# Antibody Fv mutants against a Bacteroidota PqqD family protein

Target, a PqqD family protein from Bacteroidota: MRLKRKLAISENGFIFDPTTGESFSTNNEGIEIIQLLNQQKSDEEIKKYFIENYDIDETGFERSYLDFVTTLRYFNLIEDEQN

Starting Fv, numbered sequentially along each chain: VH: QVQLVQSGAEVKKPGSSVKVSCKASGGSISSFIVSWVRQAPGQGLEWMGWIYSLFDMTNYAQKFQGRVIITADESSNTAYMELNSLKSEDTAVYYCAKEPVGTRTSDGLTYGIGLDIWGQGTMVTVSS VL: DIVLTQTPLSLPVSLGDQASISCRSSQSVVDSDGNTALHWYLQKPGQSPKLLIYKISNRYSGVPDRFSGSGSGTDFTLKISRVEAEDLGVYFCSQTQPAVRYTFGAGTKLELK

In silico complex, binder last:
């Protein structure tokens, strides 16, 4: 899965949807997840990246990641084509 | 059960700023979205913005973009709304309200059910 | 932005009457999955708003079954089968389409004749 291609996403975590006029911001963890999603990394690849590069446990990451992706979907930021 | 308790009433001069607090109990503020909604005397409800503090994710209504700052402090379990450059038309009751966040892979509470728990409101009066 | 138009703005009733409140959106508020974030709130005098109905027709926890919601597309209705004293106040509809921005109707005041 990935974010919609039309979104303007900054390196500082600013997200703008030009079709709705909505803007969002997120923290460094959110930015990294978005970048990996836009590289079309799998959920498992993203989990492996965070576990290897940060001192976090697998279960804690899986919960946070699921919550973040669900939030992105709820705000209509995820591209639908991979369904 | 989650409860939201807001800071007390404020009287402000035009051009100043106000920061209203919204303390959560019965649940972590990082587990849901906090929205801020205001109501001018005798008027309807006006949405200002929200925060999902788990990722410091924010979204503001265009009318308030540049004047409103919504933050959260997970250690105190408190969300904040700061409104700058106050005008007399900013006189209103300011509410914080919870929106549940669910996941598609769990049978938890449904997403998109609206603002289910509201704070008691904070009267902000802007007068010269 | 989506505009929600409520009618009537004031609805005088006697206790025991049926009441019906309309909310019309300027655009369809039904998403591609058929879900609609069209909600109803009641604000009693001196209180915060409280959620009554979510996603058109689902009663929130603790809401009596005399409240019902219906509608589709752009036209939505809240009905109260028999008005009780605790039902008096201002009713608001709201929507979140696209799923990030709340908009509210202007409100309908349910009051005694």
């Amino acid at each position: 899965m990935r974010l919609k291609r039309k979104l303007a996403i900054s390196e500082n975590g600013f997200i703008f949807d030009p079709t709705t006029g909505e803007s969002f911001s997120t923290n460094n963890e959110g930015i990294e997840i978005i970048q990996l999603l836009n590289q079309q990394k799998s959920d498992e690849e993203i989990k492996k990246y965070f576990i290897e590069n940060y001192d976090i446990d697998e279960t804690g990451f899986e919960r946070s990641y699921l919550d973040f992706v669900t939030t992105l979907r709820y705000f209509n930021l995820i591209e639908d084509e991979q369904n | 059960q989650v409860q939201l308790v807001q800071s007390g009433a404020e009287v402000k001069k035009p051009g100043s700023s106000v920061k209203v607090s919204c303390k959560a109990s019965g649940g972590s503020i990082s587990s849901f979205i906090v929205s801020w909604v205001r109501q001018a005397p005798g008027q309807g409800l006006e949405w200002m913005g929200w925060i999902y503090s788990l990722f410091d994710m924010t979204n503001y209504a265009q009318k308030f973009q540049g004047r409103v700052i919504i933050t959260a402090d997970e250690s105190s379990n408190t969300a904040y709304m700061e409104l700058n450059s106050l005008k007399s038309e900013d006189t209103a009751v300011y509410y914080c309200a919870k929106e549940p966040v669910g996941t598609r892979t769990s049978d938890g509470l449904t997403y998109g059910i609206g603002l289910d728990i509201w704070g008691q409101g904070t009267m902000v009066t802007v007068s010269s | 932005d989506i505009v929600l138009t409520q009618t009537p703005l004031s609805l005088p009733v006697s206790l025991g009457d049926q009441a019906s409140i309309s909310c019309r959106s300027s655009q369809s508020v039904v998403d591609s999955d058929g879900n609609t974030a069209l909600h109803w709130y009641l604000q009693k005098p001196g209180q915060s708003p409280k959620l009554l109905i979510y996603k058109i027709s689902n009663r929130y926890s603790g809401v009596p079954d005399r409240f019902s919601g219906s509608g589709s597309g752009t036209d939505f209705t809240l009905k109260i089968s028999r008005v009780e004293a605790e039902d008096l106040g201002v009713y608001f509809c709201s929507q979140t389409q696209p799923a990030v921005r709340y908009t509210f109707g202007a409100g309908t005041k349910l009051e005694l004749k």

Every structure and effect reported here is a computer prediction, not a measurement.

## CDR-H2 and CDR-H3

The modeled complex suggests that VH L54I with VH G112E loosens binding relative to the starting design, which is the first incumbent. The mutations move a side-chain branch in CDR-H2 and add an acid to CDR-H3. Neither Fv is placed reliably on the target, so contacts cannot explain the loss.

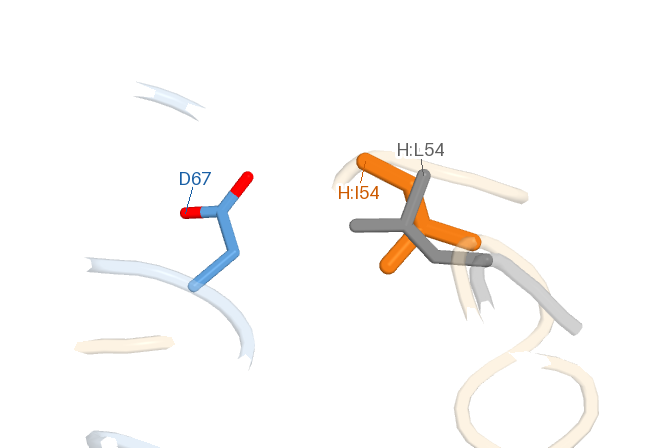
VH L54I near target Asp67, with the old side chain in gray, the new one in orange and the target in blue. In every panel, a dashed line is a polar contact in that particular model; the description keeps to bonds found in a majority of the models.

Carrying VH T103V, the binder is expected to attach about as firmly as the incumbent. This CDR-H3 mutation replaces a hydroxyl with a methyl, and the valine finds no consistent partner on the target.

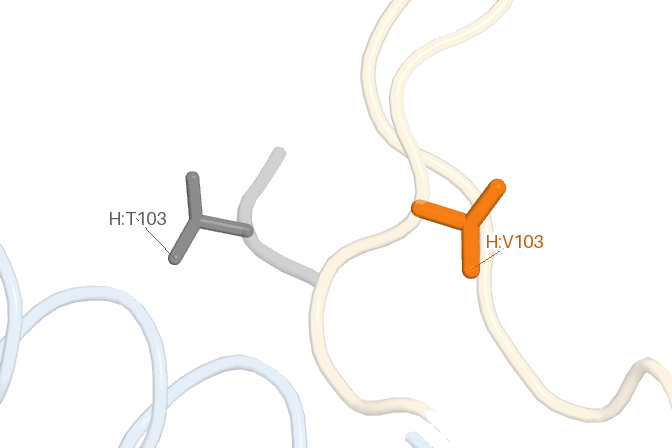
VH T103V, with the old binder overlaid on the new pose and no target residue near enough to draw.

Predicted affinity goes down for the mutant combining VH T58F and VH G112V. Both loops gain hydrophobic bulk, but the docking stays uncertain and neither mutation can be singled out.

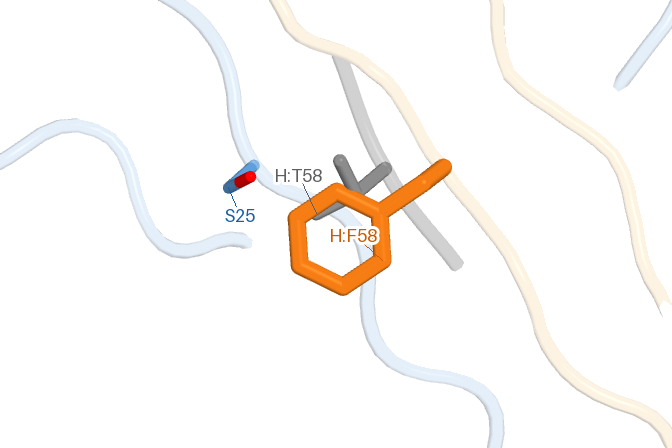
VH T58F beside target Ser25.

With VH T105D and VH G112N, the Fv is predicted to be a weaker binder than the incumbent. These polar CDR-H3 replacements again yield no dependable pose from which to read a cause.

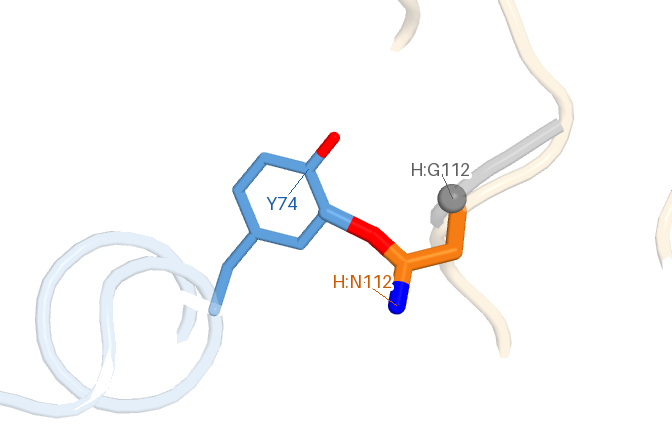
VH G112N beside target Tyr74.

The VH G112F mutant is predicted to bind about as strongly as the incumbent. Where the glycine had no reliable placement, the phenylalanine rests against target Thr70, Thr71 and Tyr74. This helical patch can accommodate a ring, though the contact brings no clear gain.

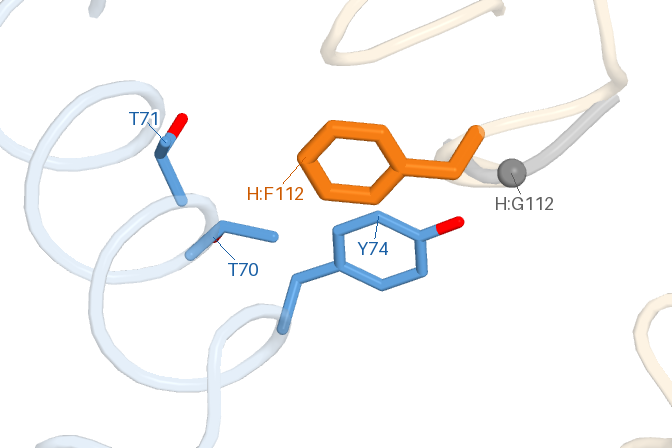
VH G112F with target Thr70, Thr71 and Tyr74, the old binder overlaid on the new pose.

In the model, VH D56Y makes the binder far stickier toward the target. The previously uncertain pose settles, with the new CDR-H2 tyrosine lying against target Asn27. A ring offers a broad face to an amide side chain, and removing the aspartate may also avoid burying a charge. This mutant becomes the incumbent.

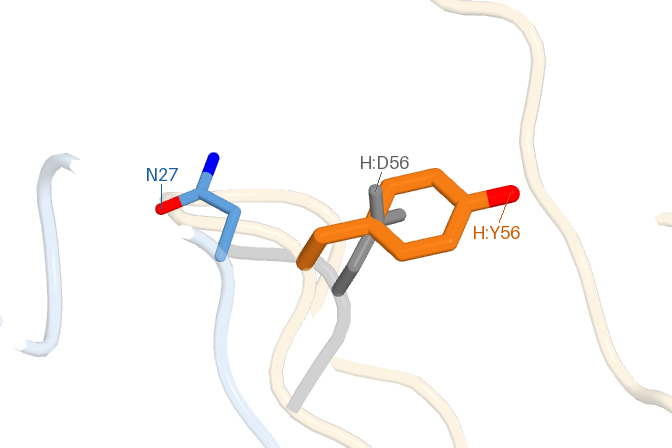
VH D56Y beside target Asn27.

## The VH loops along the target's Ser64–Phe75 helix

The modeled complex suggests that VH Y111R greatly loosens binding. In the incumbent, this CDR-H3 tyrosine touches target Thr70, Thr71 and Tyr74 and hydrogen bonds to Thr71. Arginine keeps only the Tyr74 contact, and VH Tyr56 also loses target Asn27. Giving up the threonines probably unsettles the wider interface.

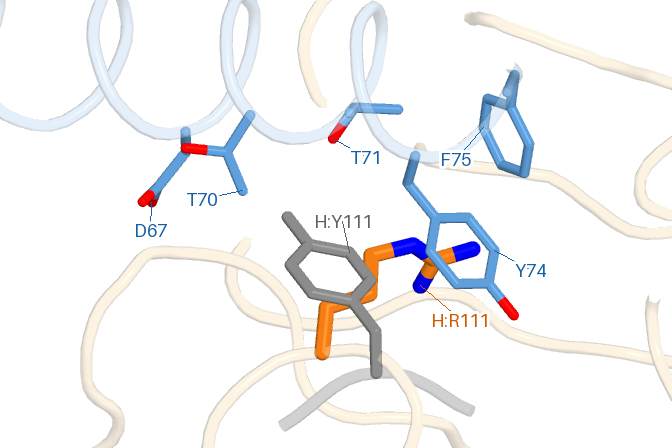
VH Y111R with target Asp67, Thr70, Thr71, Tyr74 and Phe75.

Carrying VH G112V, the binder is expected to attach much less firmly. The glycine only grazes target Tyr74, yet with valine the Fv loses its defined pose. Size alone is an unlikely cause, since phenylalanine was tolerated here in the starting design. Valine's branch next to the backbone may restrict the shape of the loop.

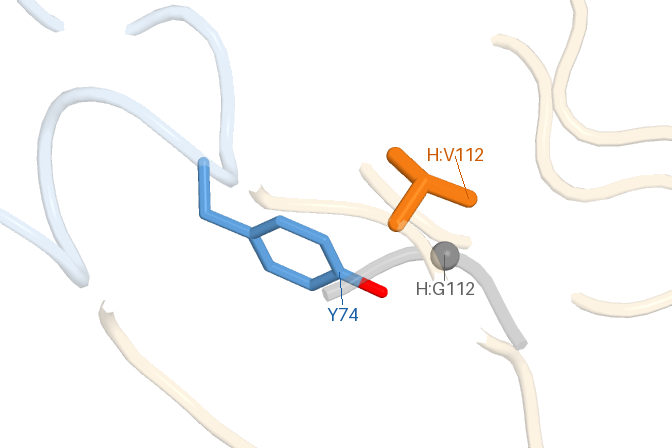
VH G112V beside target Tyr74.

Predicted affinity goes up for the mutant combining VH L54I and VH V101F. Leu54 touches target Ser64, while Ile54 reaches Asp67 as well. In CDR-H3, Val101 only brushes target Thr71, whereas Phe101 lies against both Thr71 and Tyr74. Nearby, VH Tyr52 gains contact with target Asp67, and VH Tyr111 leaves target Thr70.

Fuller coverage of the helix plausibly explains the gain, although the credit cannot be divided between the mutations. Both are carried forward in the new incumbent.

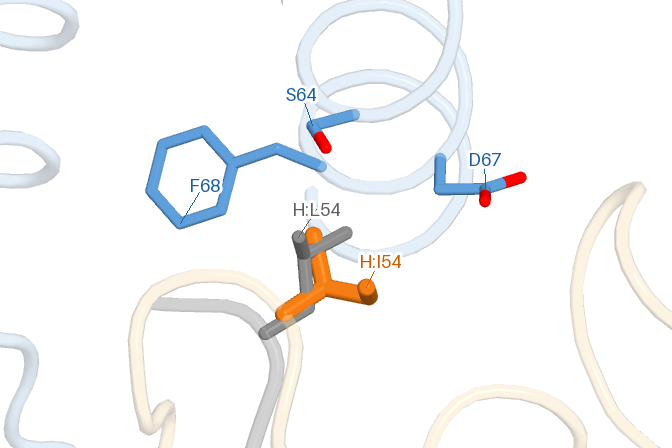
VH L54I with target Ser64, Asp67 and Phe68.

With VH R104Q, the Fv is predicted to be a weaker binder than the incumbent. The CDR-H3 arginine forms a salt bridge with target Asp67 and a hydrogen bond to Ser64, despite lying against the like-charged Arg63. The shorter, neutral glutamine holds no lasting contact. VH Tyr52 also loses target Asp67, and VH Gln62 loses its hydrogen bond to the backbone of target Gly21. The arginine's polar bonds appear to outweigh any repulsion.

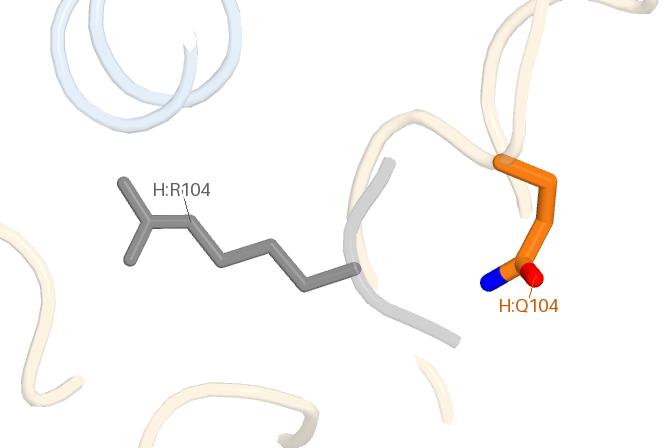
VH R104Q, with the old binder overlaid on the new pose and no target residue near enough to draw.

Made on the present incumbent, the VH Y111R mutant is predicted to bind more strongly. Tyr111 now touches only target Tyr74, and arginine preserves that contact, possibly by laying its positive charge against the ring. VH Phe101 extends to target Phe75, VH Arg104 fits more closely against target Asp67, and VL Asp31 gains a hydrogen bond to target Tyr74. The bond from VH Gln62 to target Gly21 is lost.

The same mutation was very costly earlier. The likely difference is that VH Phe101 now covers target Thr71, so a tyrosine is no longer needed at VH position 111. This mutant becomes the incumbent.

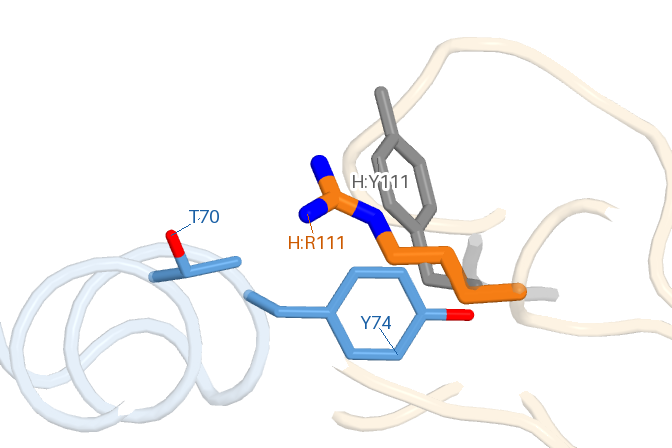
VH Y111R with target Thr70 and Tyr74.

## The loops around target Asp67, Thr71 and Tyr74

In the model, VH Y52K makes the binder less sticky toward the target. The CDR-H2 tyrosine lies across target Asp67 and Thr71. Lysine keeps Thr71 and forms a salt bridge with Asp67, but its neighbors suffer: VH Ile54 loses target Phe68, VH Phe101 loses target Phe75, and the VH Thr103 backbone loses its hydrogen bond to target Asp67. The ring seems to support the surrounding fit in a way that a flexible charged chain cannot.

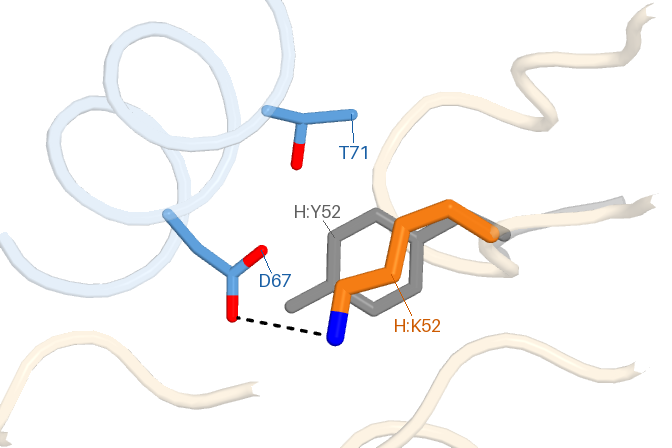
VH Y52K with target Asp67 and Thr71.

The modeled complex suggests that VH G102P greatly loosens binding. The CDR-H3 glycine sits just within reach of target Asp67, whereas proline meets Tyr74. VH Glu99 also gains contact and a hydrogen bond with target Tyr74, and VH Phe101 reaches target Thr70. Meanwhile, VH Ile54 leaves target Asp67 and Phe68, and VH Met57 leaves target Thr71. Proline's rigid backbone probably reshapes CDR-H3 at the expense of the CDR-H2 fit.

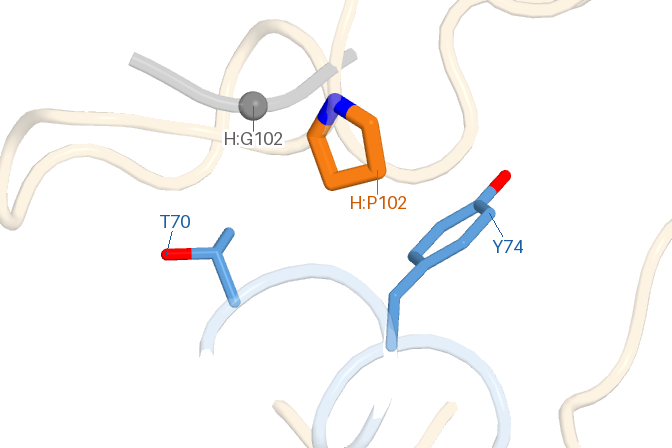
VH G102P with target Thr70 and Tyr74, the old binder overlaid on the new pose.

Carrying VL T36L, the binder is expected to attach with about equal firmness. Neither threonine nor leucine at this CDR-L1 position keeps in touch with the target, so the extra hydrophobic surface has no evident use. The incumbent stays.

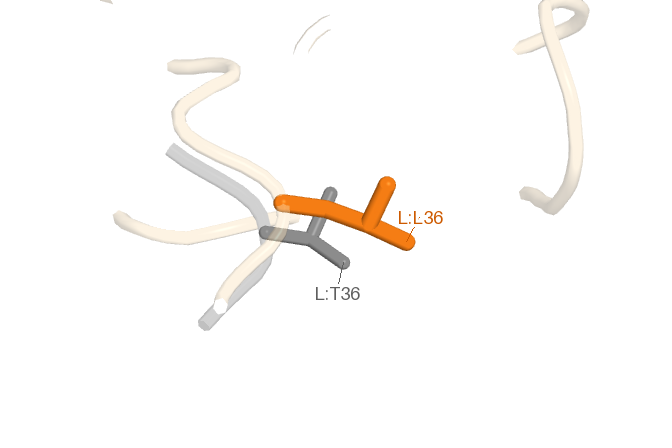
VL T36L, with no target residue near enough to draw.

Predicted affinity for the VH Y52L mutant goes down sharply. Replacing the tyrosine that spans target Asp67 and Thr71 leaves the Fv without a reliable pose. Taken with the lysine result, this suggests that the site needs tyrosine's flat shape or reach, and that hydrophobicity alone is insufficient.

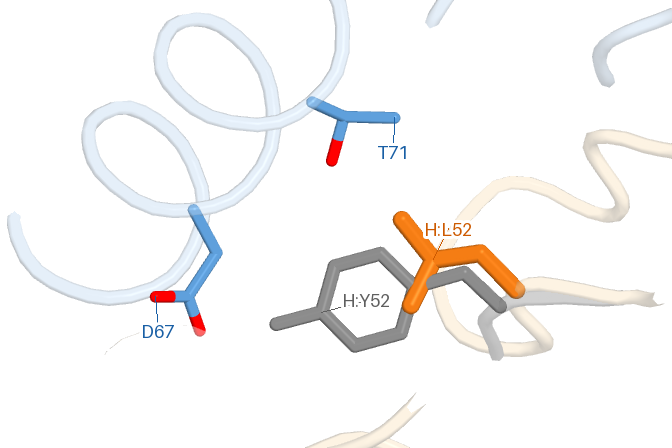
VH Y52L with target Asp67 and Thr71.

With VH Y52K and VH Y56G together, the Fv is predicted to be a far weaker binder than the incumbent. Lys52 now scarcely reaches target Asp67 and Thr71. Gly56 only skims target Ser25, Thr26 and Asn27, where the tyrosine rested on Asn27. The neighboring contacts lost with Y52K alone are missing again. A new hydrogen bond from VH Thr58 to target Ser25 and a contact from VL Val100 to target Phe75 do not compensate. The drop exceeds that of Y52K alone, which supports a role for the ring at VH position 56.

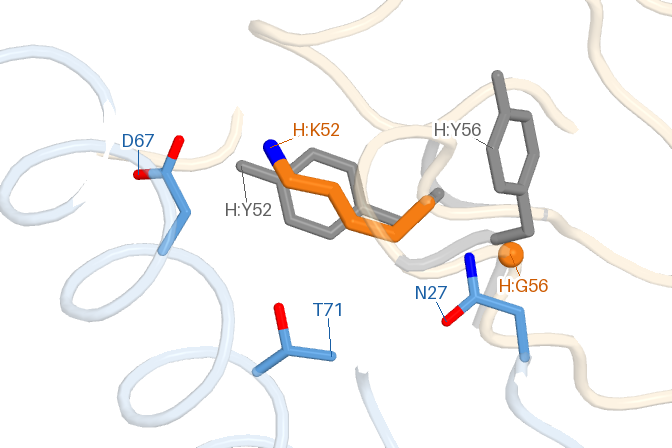
VH Y52K and VH Y56G with target Asn27, Asp67 and Thr71.

## CDR-L3 and target Asn76

The VL A99D mutant is predicted to bind about as strongly as the incumbent. Alanine makes only glancing contact with target Thr20, Glu22 and Asn76. Aspartate rests against Asn76 and hydrogen bonds to it, while VH Thr58 gains a hydrogen bond to target Ser25. The cost of stripping water from an acid near target Glu22 may offset these gains. The mutation is not kept.

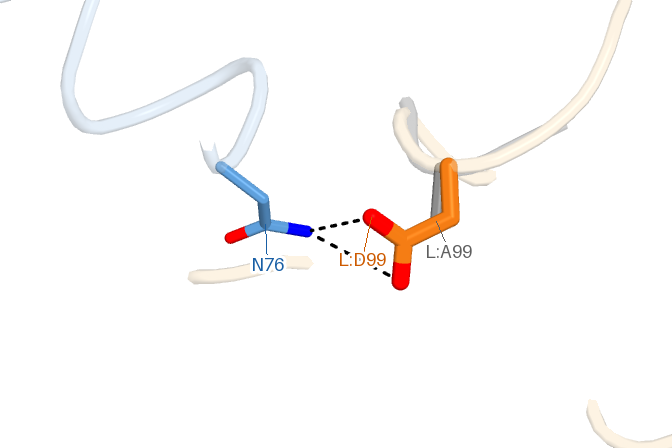
VL A99D beside target Asn76.

## The whole interface

The best design carries VH L54I, D56Y, V101F and Y111R, with VL unchanged. Its modeled interface is confident, and it is predicted to bind far more strongly than the starting design.

Final Fv: VH: QVQLVQSGAEVKKPGSSVKVSCKASGGSISSFIVSWVRQAPGQGLEWMGWIYSIFYMTNYAQKFQGRVIITADESSNTAYMELNSLKSEDTAVYYCAKEPFGTRTSDGLTRGIGLDIWGQGTMVTVSS VL: DIVLTQTPLSLPVSLGDQASISCRSSQSVVDSDGNTALHWYLQKPGQSPKLLIYKISNRYSGVPDRFSGSGSGTDFTLKISRVEAEDLGVYFCSQTQPAVRYTFGAGTKLELK

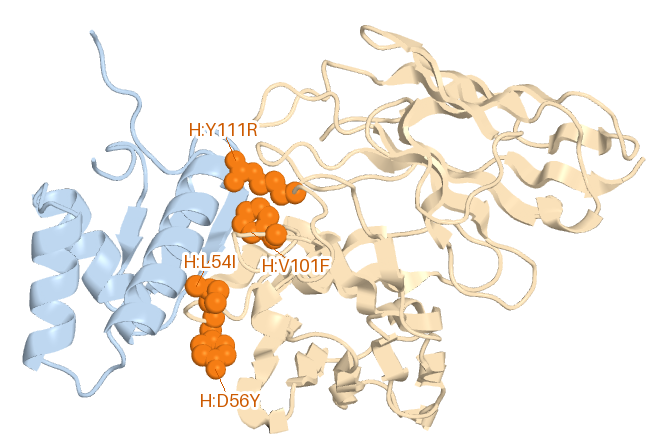
The final complex, with the target in pale blue, the binder in pale orange and the side chains that differ from the start as orange spheres.

The predictions favor hydrophobic coverage of the target's helix and its adjoining Phe24. VH Trp50, Ile54, Phe55 and Met57 together cover target Phe24, Phe68, Leu72 and Phe75, while VH Phe101 lies on target Thr71, Tyr74 and Phe75. Tyrosine is preferred at VH position 52, over target Asp67 and Thr71, and at VH position 56, against target Asn27.

Polar contacts frame this core. Target Asp67 favors a long positive side chain at VH position 104 and also hydrogen bonds to VH Thr103. Target Tyr74 is surrounded by VH Arg111 and VL Asp31, Ser32, Asp33 and Pro98, although arginine at VH position 111 is favored only in the background containing VH Ile54 and Phe101. The CDR-H2 backbone bonds to target Ser25–Asn27, and VL Arg101 forms a salt bridge with target Glu22. These last contacts appear in the model but are not tested by mutation.

The predictions argue against replacing either CDR-H2 tyrosine, neutralizing VH Arg104, or constraining the CDR-H3 glycines with proline at VH position 102 or valine at VH position 112. A new salt bridge or hydrogen bond is not favored when it costs the hydrophobic fit around it.